Fitting a minibinder to a CBS domain-containing protein

The chemical problem at this site is how to cover a surface that is mostly polar. The target, a CBS domain-containing protein from Actinomycetota, offers loops with exposed backbone groups, scattered charges of both signs, and a helix on which hydrophobic side chains lie among acidic ones. A binder has to bury what nonpolar surface it can while replacing the water it strips from everything else.

Target sequence: MNVKEVMTKDLITLEPDASILDAAQLMKKFNVGTILITQNDKLTGILTDRDIVLRLIAENIDCQDAKLKDFMSQSPVSVSSNEDIQFVADMMAEHQIKRLPIIENNKLVGIVTLGDLSMVAPEQAQEVLEQCSKPLRKDIAA

Starting minibinder, 89 residues: MSELEIILRKKGVAVYLFERDGIYRVMLTFVPPEEPIPYEEYLKYQDEIEKIIKRNGSWNEFEDEEEAEEYAEELEEEAEEVLEKLENQ

This is the structural model for those sequences.
Amino acid sequence: MNVKEVMTKDLITLEPDASILDAAQLMKKFNVGTILITQNDKLTGILTDRDIVLRLIAENIDCQDAKLKDFMSQSPVSVSSNEDIQFVADMMAEHQIKRLPIIENNKLVGIVTLGDLSMVAPEQAQEVLEQCSKPLRKDIAA
Amino acid sequence: MSELEIILRKKGVAVYLFERDGIYRVMLTFVPPEEPIPYEEYLKYQDEIEKIIKRNGSWNEFEDEEEAEEYAEELEEEAEEVLEKLENQ
């Protein structure tokens, strides 16, 4: 099964010059914990609600004045749209992640969530969930 | 479960050797850096690494582990050369 058949195409993204407050507002509006940062549809970063807590709130930095490019996680793990779902599951498990960006021709075209995976490959989704319940492996640095 | 080996990890870039069911896959890909890279420098690294990926493909499969390891070392050397040039600019 090709990842294009499974992936979520309704992406919630912001550009690098947008504010952290913009990201938080989108998280609230769409009830998501993760924002993908793109420039000209090219994936440049990722930011989670936990990142906002740890990098801004805990550091007493005003989210309205802070830009995504300065606080986002760089070089997020991603895979090609040409991959099959087993490889996507393997990458999610190895990197201990529940959301995997999908790239086609150097552009962000989708995301595979653990929920997407569970609908088509429940055994693989269970494996991903198990790995995500373990301590983060620093040598992989996902 | 597959076995993953990290051959190179620098400046948000990794070369992975990945094995499942006797098939070895080598890929050059982006991974989170251990420390943030200044944004303008990060964009340059991203652009140059994407050129390597486009030239070599996103992944390559091998049935022979030694062939996969040799390709991974060649890919590692190519990526390191690009990263070194960017540091000297």

All structures and binding outcomes here are computed predictions, and none comes from an assay. Each step mutates the incumbent, the best design so far, and is compared with it. Mutated positions always belong to the binder.

Step 1 changes P to G at position 32 and P to A at position 36, both in a loop. There is reason to expect that this makes binding weaker. In the incumbent, P32 rests against target A142 and P36 grazes target Q74. The variant cannot be placed reliably, so its contacts are unknown. Proline restricts the backbone, and the loop may become too loose without this pair.

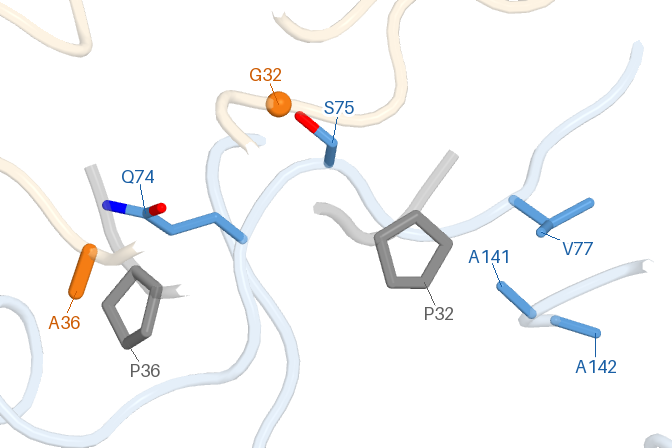
P to G at 32 and P to A at 36, overlaid on the earlier pose near target Q74 and A142, with old side chains gray, new ones orange and target residues blue. Throughout, dashed lines are the polar contacts of just the one model drawn; the description keeps to bonds found in a majority of the models.

Step 2 changes T to V at position 29, in strand 3, and I to K at loop position 37. On a quick computed pass, the pair seems to hurt binding. T29 only brushes target S78, while I37 hydrogen-bonds through its backbone to target Q74. Valine removes a hydroxyl and lysine adds a charge, but with no dependable model of the complex, the cause stays open.

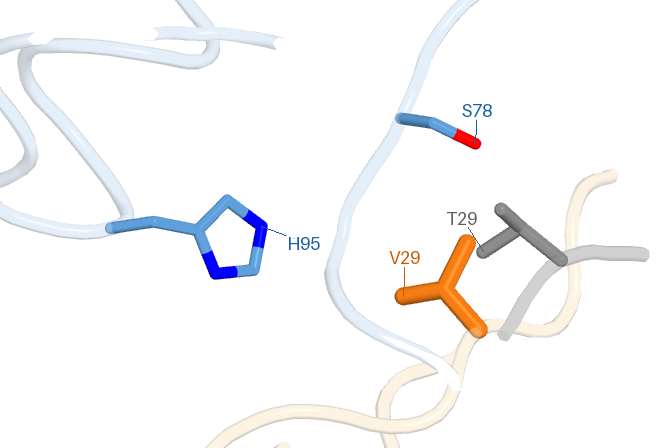
T to V at 29, beside target S78 and H95.

Step 3 changes F to L at position 18, in strand 2, and P to R at position 36. This binder is predicted to bind more avidly than the incumbent. L18 stays against target F87 but gives up target D90. R36 reaches much farther than proline, hydrogen-bonding to the backbone of target K69, D70 and M72 and lying against D70, F71 and Q74. Arginine suits exposed carbonyls, which plausibly outweighs repulsion from nearby target R55. Binder R9 also gains a bond to the backbone of target A141. Neither mutation is tested alone, and both carry forward.

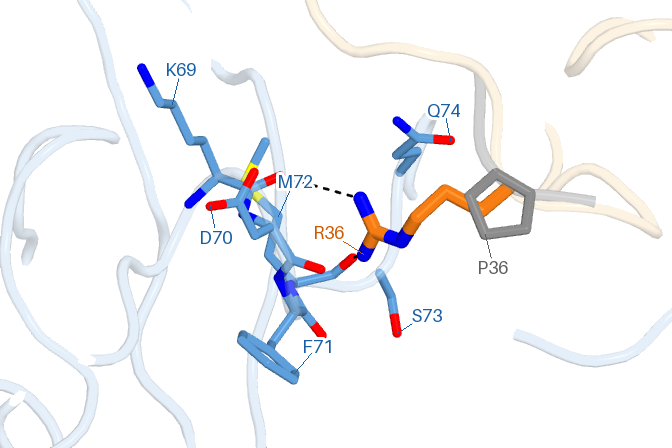
P to R at 36, with the target stretch from K69 to Q74.

Step 4 changes P to E at position 32 and Y to R at position 45, in helix 1. After these mutations, the predicted affinity is lower. E32 trades target A142 for a salt bridge to R55 and hydrogen bonds to S73 and S75, while position 45 has no lasting contact either way. Elsewhere, binder R9 lets go of target I140 and A141, so attractive local bonds may come at a greater cost nearby.

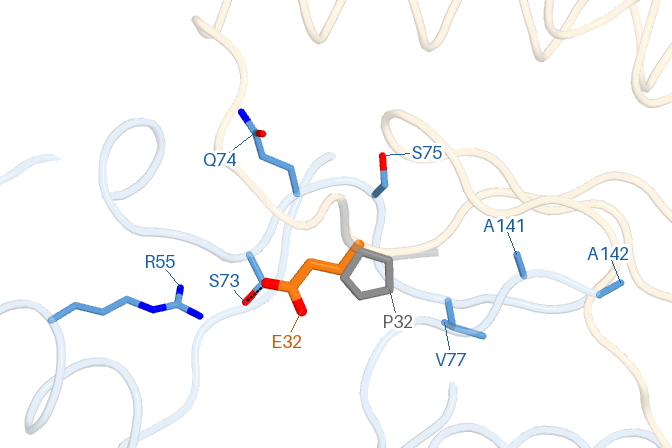
P to E at 32, among target R55, S73, S75 and A142.

Step 5 changes R to I at position 9, in strand 1, and Y to N at position 39, in helix 1. The computed binding call is a large loss. R9 donates hydrogen bonds to the backbone of target D139 and A141, which an isoleucine side chain cannot do. Y39 nestles against target P16, K69 and M72 and bonds to Q39, a span probably too wide for asparagine. The variant finds no convincing placement.

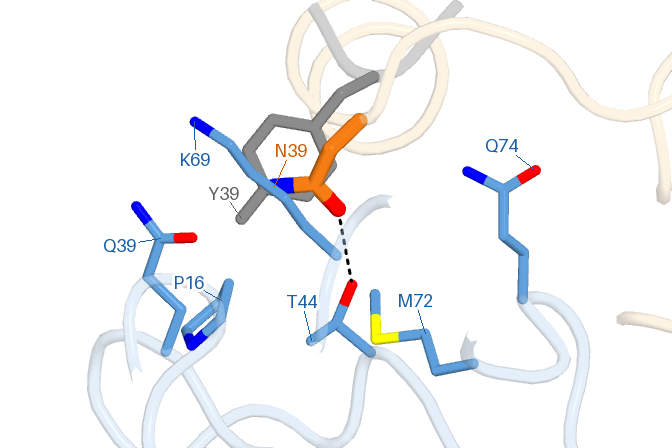
Y to N at 39, near target P16, Q39, K69 and M72.

Step 6 changes E to R at loop position 34 and Y to K at position 39. The binder bearing them is predicted to stick far worse than the incumbent, and its position on the target is uncertain. E34 has no steady partner, so suspicion falls on losing the tyrosine ring and introducing a positive charge near target K69.

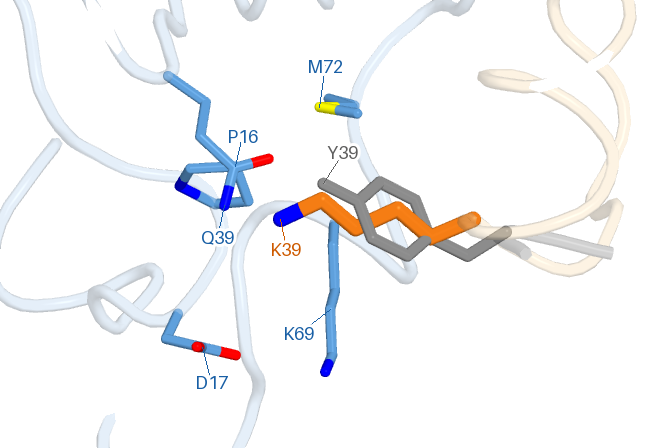
Y to K at 39, overlaid on the earlier pose near target P16, K69 and M72.

Step 7 changes P to E at position 32 and Y to F at position 42, in helix 1. There is reason to expect weaker binding. E32 exchanges target A142 for S73. F42 keeps the ring contacts with target T44, Q74 and S75, but lacks the hydroxyl that bonds to the backbone of T44 and S75. Covering those groups without pairing them is probably costly. Binder R25 also loses its salt bridge to target E83.

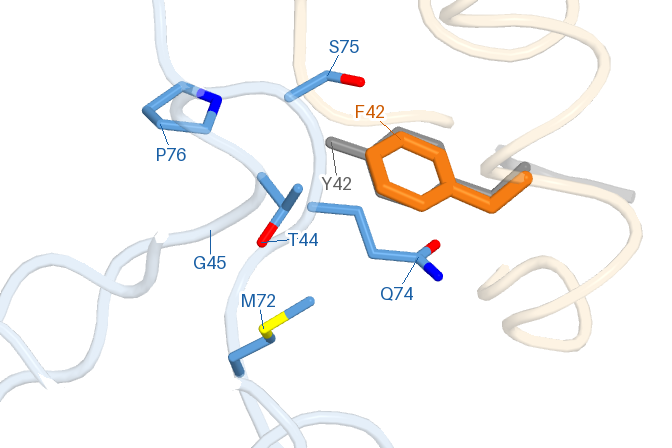
Y to F at 42, beside target T44, Q74 and S75.

Step 8 changes R to Q at position 36 and I to G at position 37. A quick look at the prediction suggests that binding suffers badly, and no trustworthy pose emerges. Glutamine, shorter and neutral, may fail to reproduce arginine's bonds to target K69, D70 and M72. Glycine could still make the backbone bond to target Q74, but may leave it poorly organized.

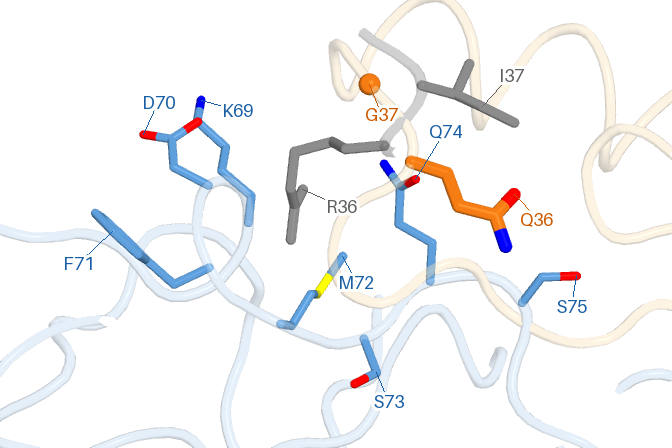
R to Q at 36 and I to G at 37, overlaid on the earlier pose along target K69 to S75.

Step 9 changes R to Y at position 25 and F to L at position 30, both in strand 3. This binder is expected to bind much less avidly than the incumbent. Tyrosine cannot replace the salt bridge from R25 to target E83, and leucine removes the ring resting on target S75. Either could matter, and the modelled complex is too uncertain to separate them.

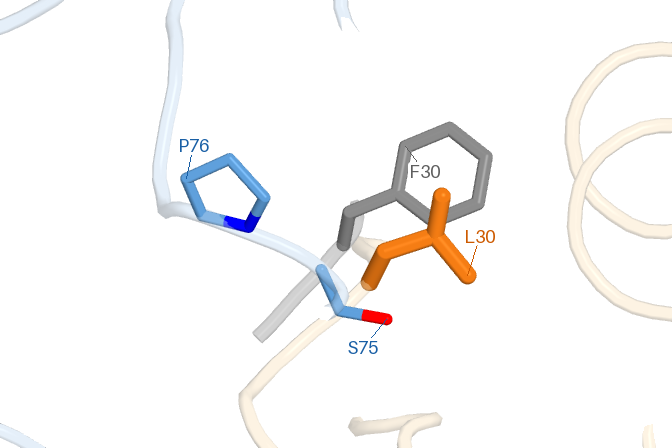
F to L at 30, next to target S75 and P76.

Step 10 changes R to L at position 9 and P to Q at position 32. Afterward, the computed affinity is lower. L9 keeps none of arginine's hold on target D139, I140 and A141. Q32 leaves target A142 and bonds to S73, while binder R36 loses its bonds to target K69 and M72. The new contacts apparently do not repay the lost grip on the target backbone.

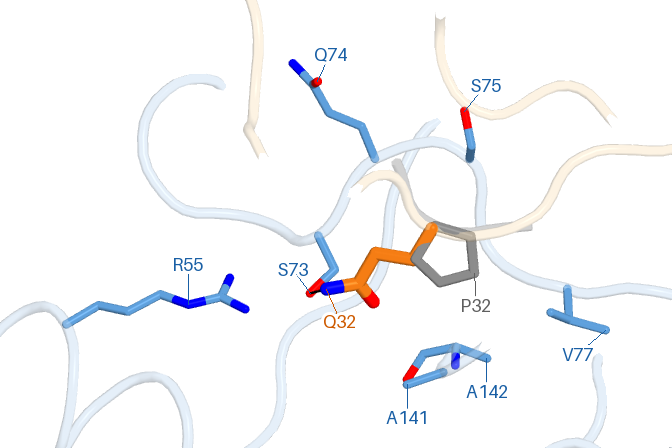
P to Q at 32, among target R55, S73 and A142.

Step 11 changes R to I at position 25 and Y to I at position 39. The predicted call is a large loss of binding, with no settled pose. Isoleucine can neither pair with target E83 nor bond to target Q39, and it has less reach than tyrosine across target P16, K69 and M72. Hydrophobicity alone seems insufficient for at least one of these positions.

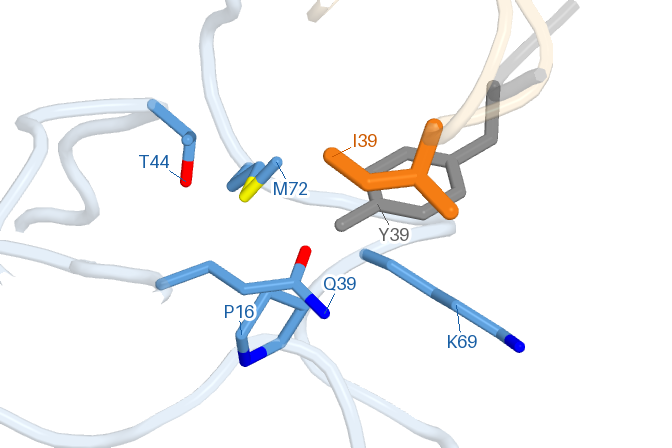
Y to I at 39, near target P16, Q39, K69 and M72.

Step 12 changes L to V at position 18 and E to R at position 34. In the model, this binder sticks worse than the incumbent. V18 loses target F87, probably because it is too short to reach where leucine and phenylalanine do. Position 34 remains without a steady contact. R34 is compatible with a defined pose here, which points further toward position 39 as the main trouble in step 6.

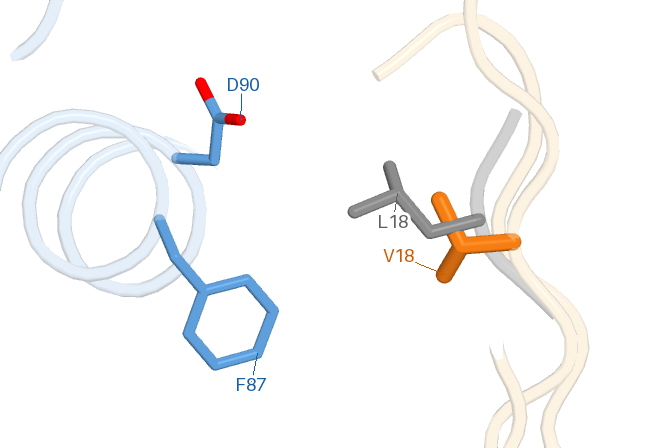
L to V at 18, with target F87 and D90.

Step 13 changes R to H at position 20, in strand 2, and V to T at loop position 31. Binding is expected to weaken. R20 lies against target Q86 and forms a salt bridge with D90, and the shorter, mostly neutral histidine does neither. V31 touches target H95 and bonds through its backbone to S75, whereas T31 merely skims S75. Both mutations shed contacts, so both may contribute.

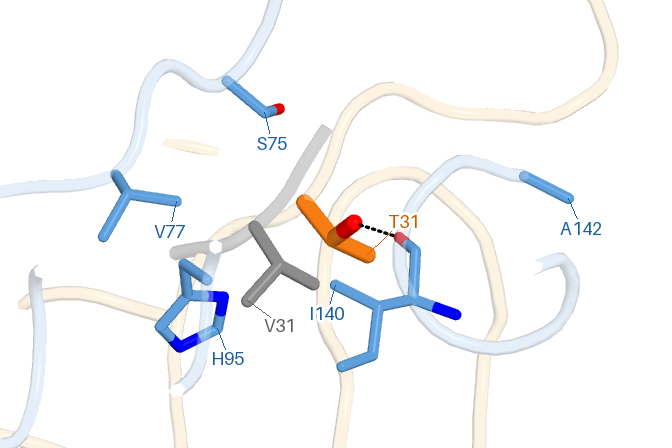
V to T at 31, near target S75, V77 and H95.

Step 14 changes I to V at position 37 and E to L at position 50, in helix 1. On a quick pass, the prediction is that this hurts binding. V37 preserves the backbone bond to target Q74. L50 still touches target K42 but cannot form glutamate's salt bridge with it. That is a likely cost, although binder R9 also loses contacts with target I140 and A141.

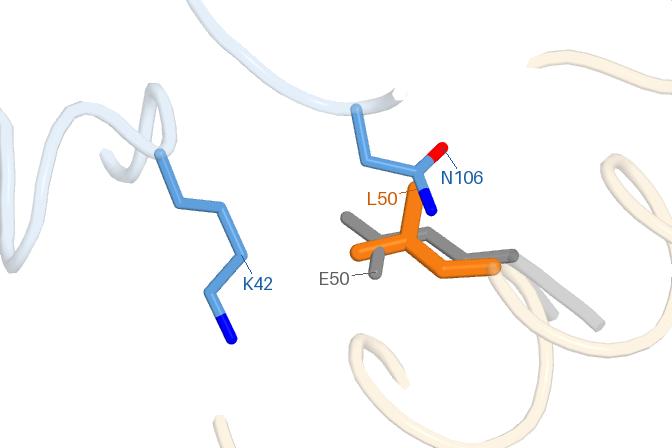
E to L at 50, beside target K42 and N106.

Step 15 changes V to A at position 31 and E to D at position 50. This binder is predicted to bind far more avidly than the incumbent. A31 gives up target H95 but, unlike threonine, keeps the backbone bond to S75. D50 retains the salt bridge to target K42 and adds a hydrogen bond to N106. Binder S2 and E3 gain bonds to target E94, while binder Y16 and Q46 lose bonds to target H95 and L43, respectively. The shorter side chains may let the whole binder seat better, though the credit cannot be divided. Both carry forward.

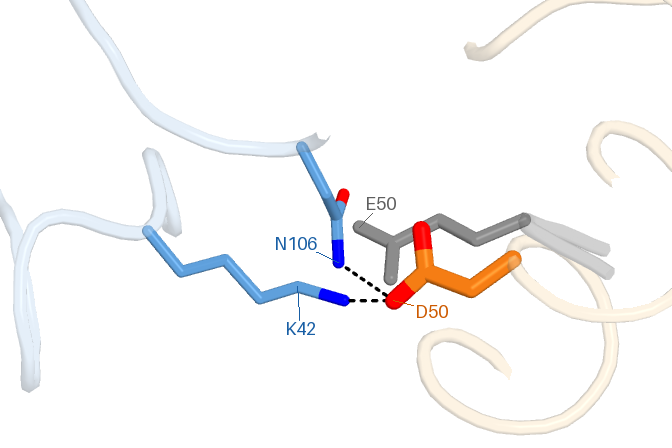
E to D at 50, beside target K42 and N106.

Step 16 changes I to Q at position 37 and D to Y at position 50. After this pair, the modelled affinity is much lower. Q37 keeps the backbone bond to target Q74. Y50 leans on target N106 without the salt bridge to K42, and binder S2 and E3 lose their bonds to target E94. As with leucine, a neutral residue here seems a poor partner for the lysine.

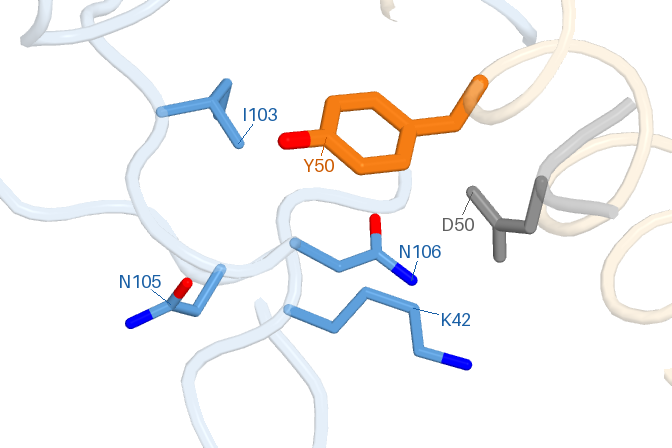
D to Y at 50, among target K42, I103, N105 and N106.

Step 17 changes Y to E at position 16, in strand 2, and M to Y at position 27, in strand 3. The computed binding call is a gain. E16 hydrogen-bonds to target H95, on which tyrosine only rests. Y27 covers target F87 and M91 as methionine does, perhaps more snugly with its rigid ring. Binder T29 gains a bond to the backbone of target S78, while binder R36 releases target D70. Either mutation could drive the gain, and both carry forward.

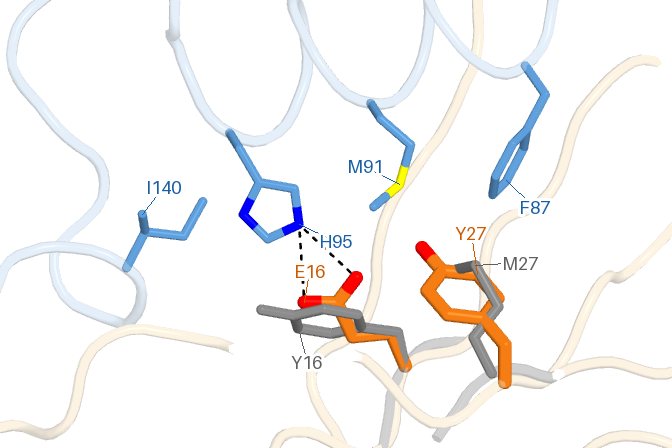
M to Y at 27 and Y to E at 16, with target F87, M91, H95 and I140.

Step 18 changes I to P at position 6, in strand 1, and G to S at loop position 12. The binder bearing them is expected to stick far worse than the incumbent. P6 loses isoleucine's contacts with target D139 and I140, while S12 bonds to target S75, the partner of the glycine backbone. The binder shifts, and its S2 and E3 part from target E94. Proline lacks a backbone NH and may distort the strand, though replacing glycine could also strain the loop.

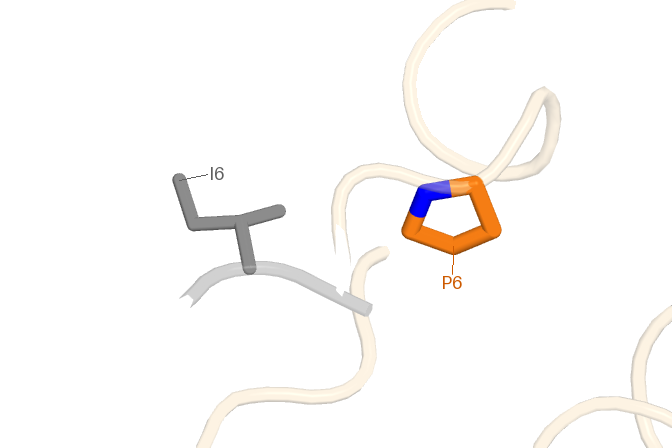
I to P at 6, with the old binder overlaid on the new pose.

The best design is the incumbent from step 17, predicted to bind far better than the start. It carries Y to E at position 16, F to L at 18, M to Y at 27, V to A at 31, P to R at 36 and E to D at 50.

Final sequence: MSELEIILRKKGVAVELLERDGIYRVYLTFAPPEERIPYEEYLKYQDEIDKIIKRNGSWNEFEDEEEAEEYAEELEEEAEEVLEKLENQ

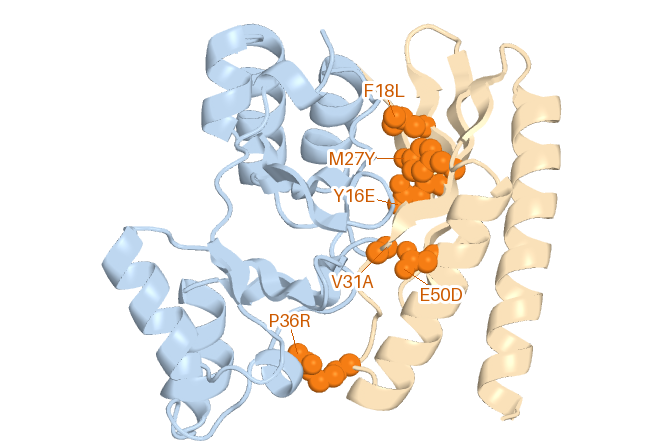
The whole final complex, with the target pale blue, the binder pale orange and side chains that differ from the start as orange spheres.

Because the mutations come in pairs, preferences at single positions remain inferences. Against the target helix bearing F87 and M91, the predictions favor side chains with enough reach to cover it, such as binder L18 and Y27. Around these they favor matched polar partners: binder E16 for target H95, R20 for D90 and R25 for E83. Target K42 is best met by a short acid at binder position 50, and target P16, K69 and M72 by tyrosine at 39.

For the target's exposed backbone, the predictions favor the hydrogen-bond donors R9, R36 and Y42 on the binder, together with a loop holding a small A31, a rigid P32 and I37. They disfavor loosening that loop with glycine, putting proline in strand 1, shortening position 18 to valine, removing the ring at 39, or replacing a salt-bridging residue with a neutral one.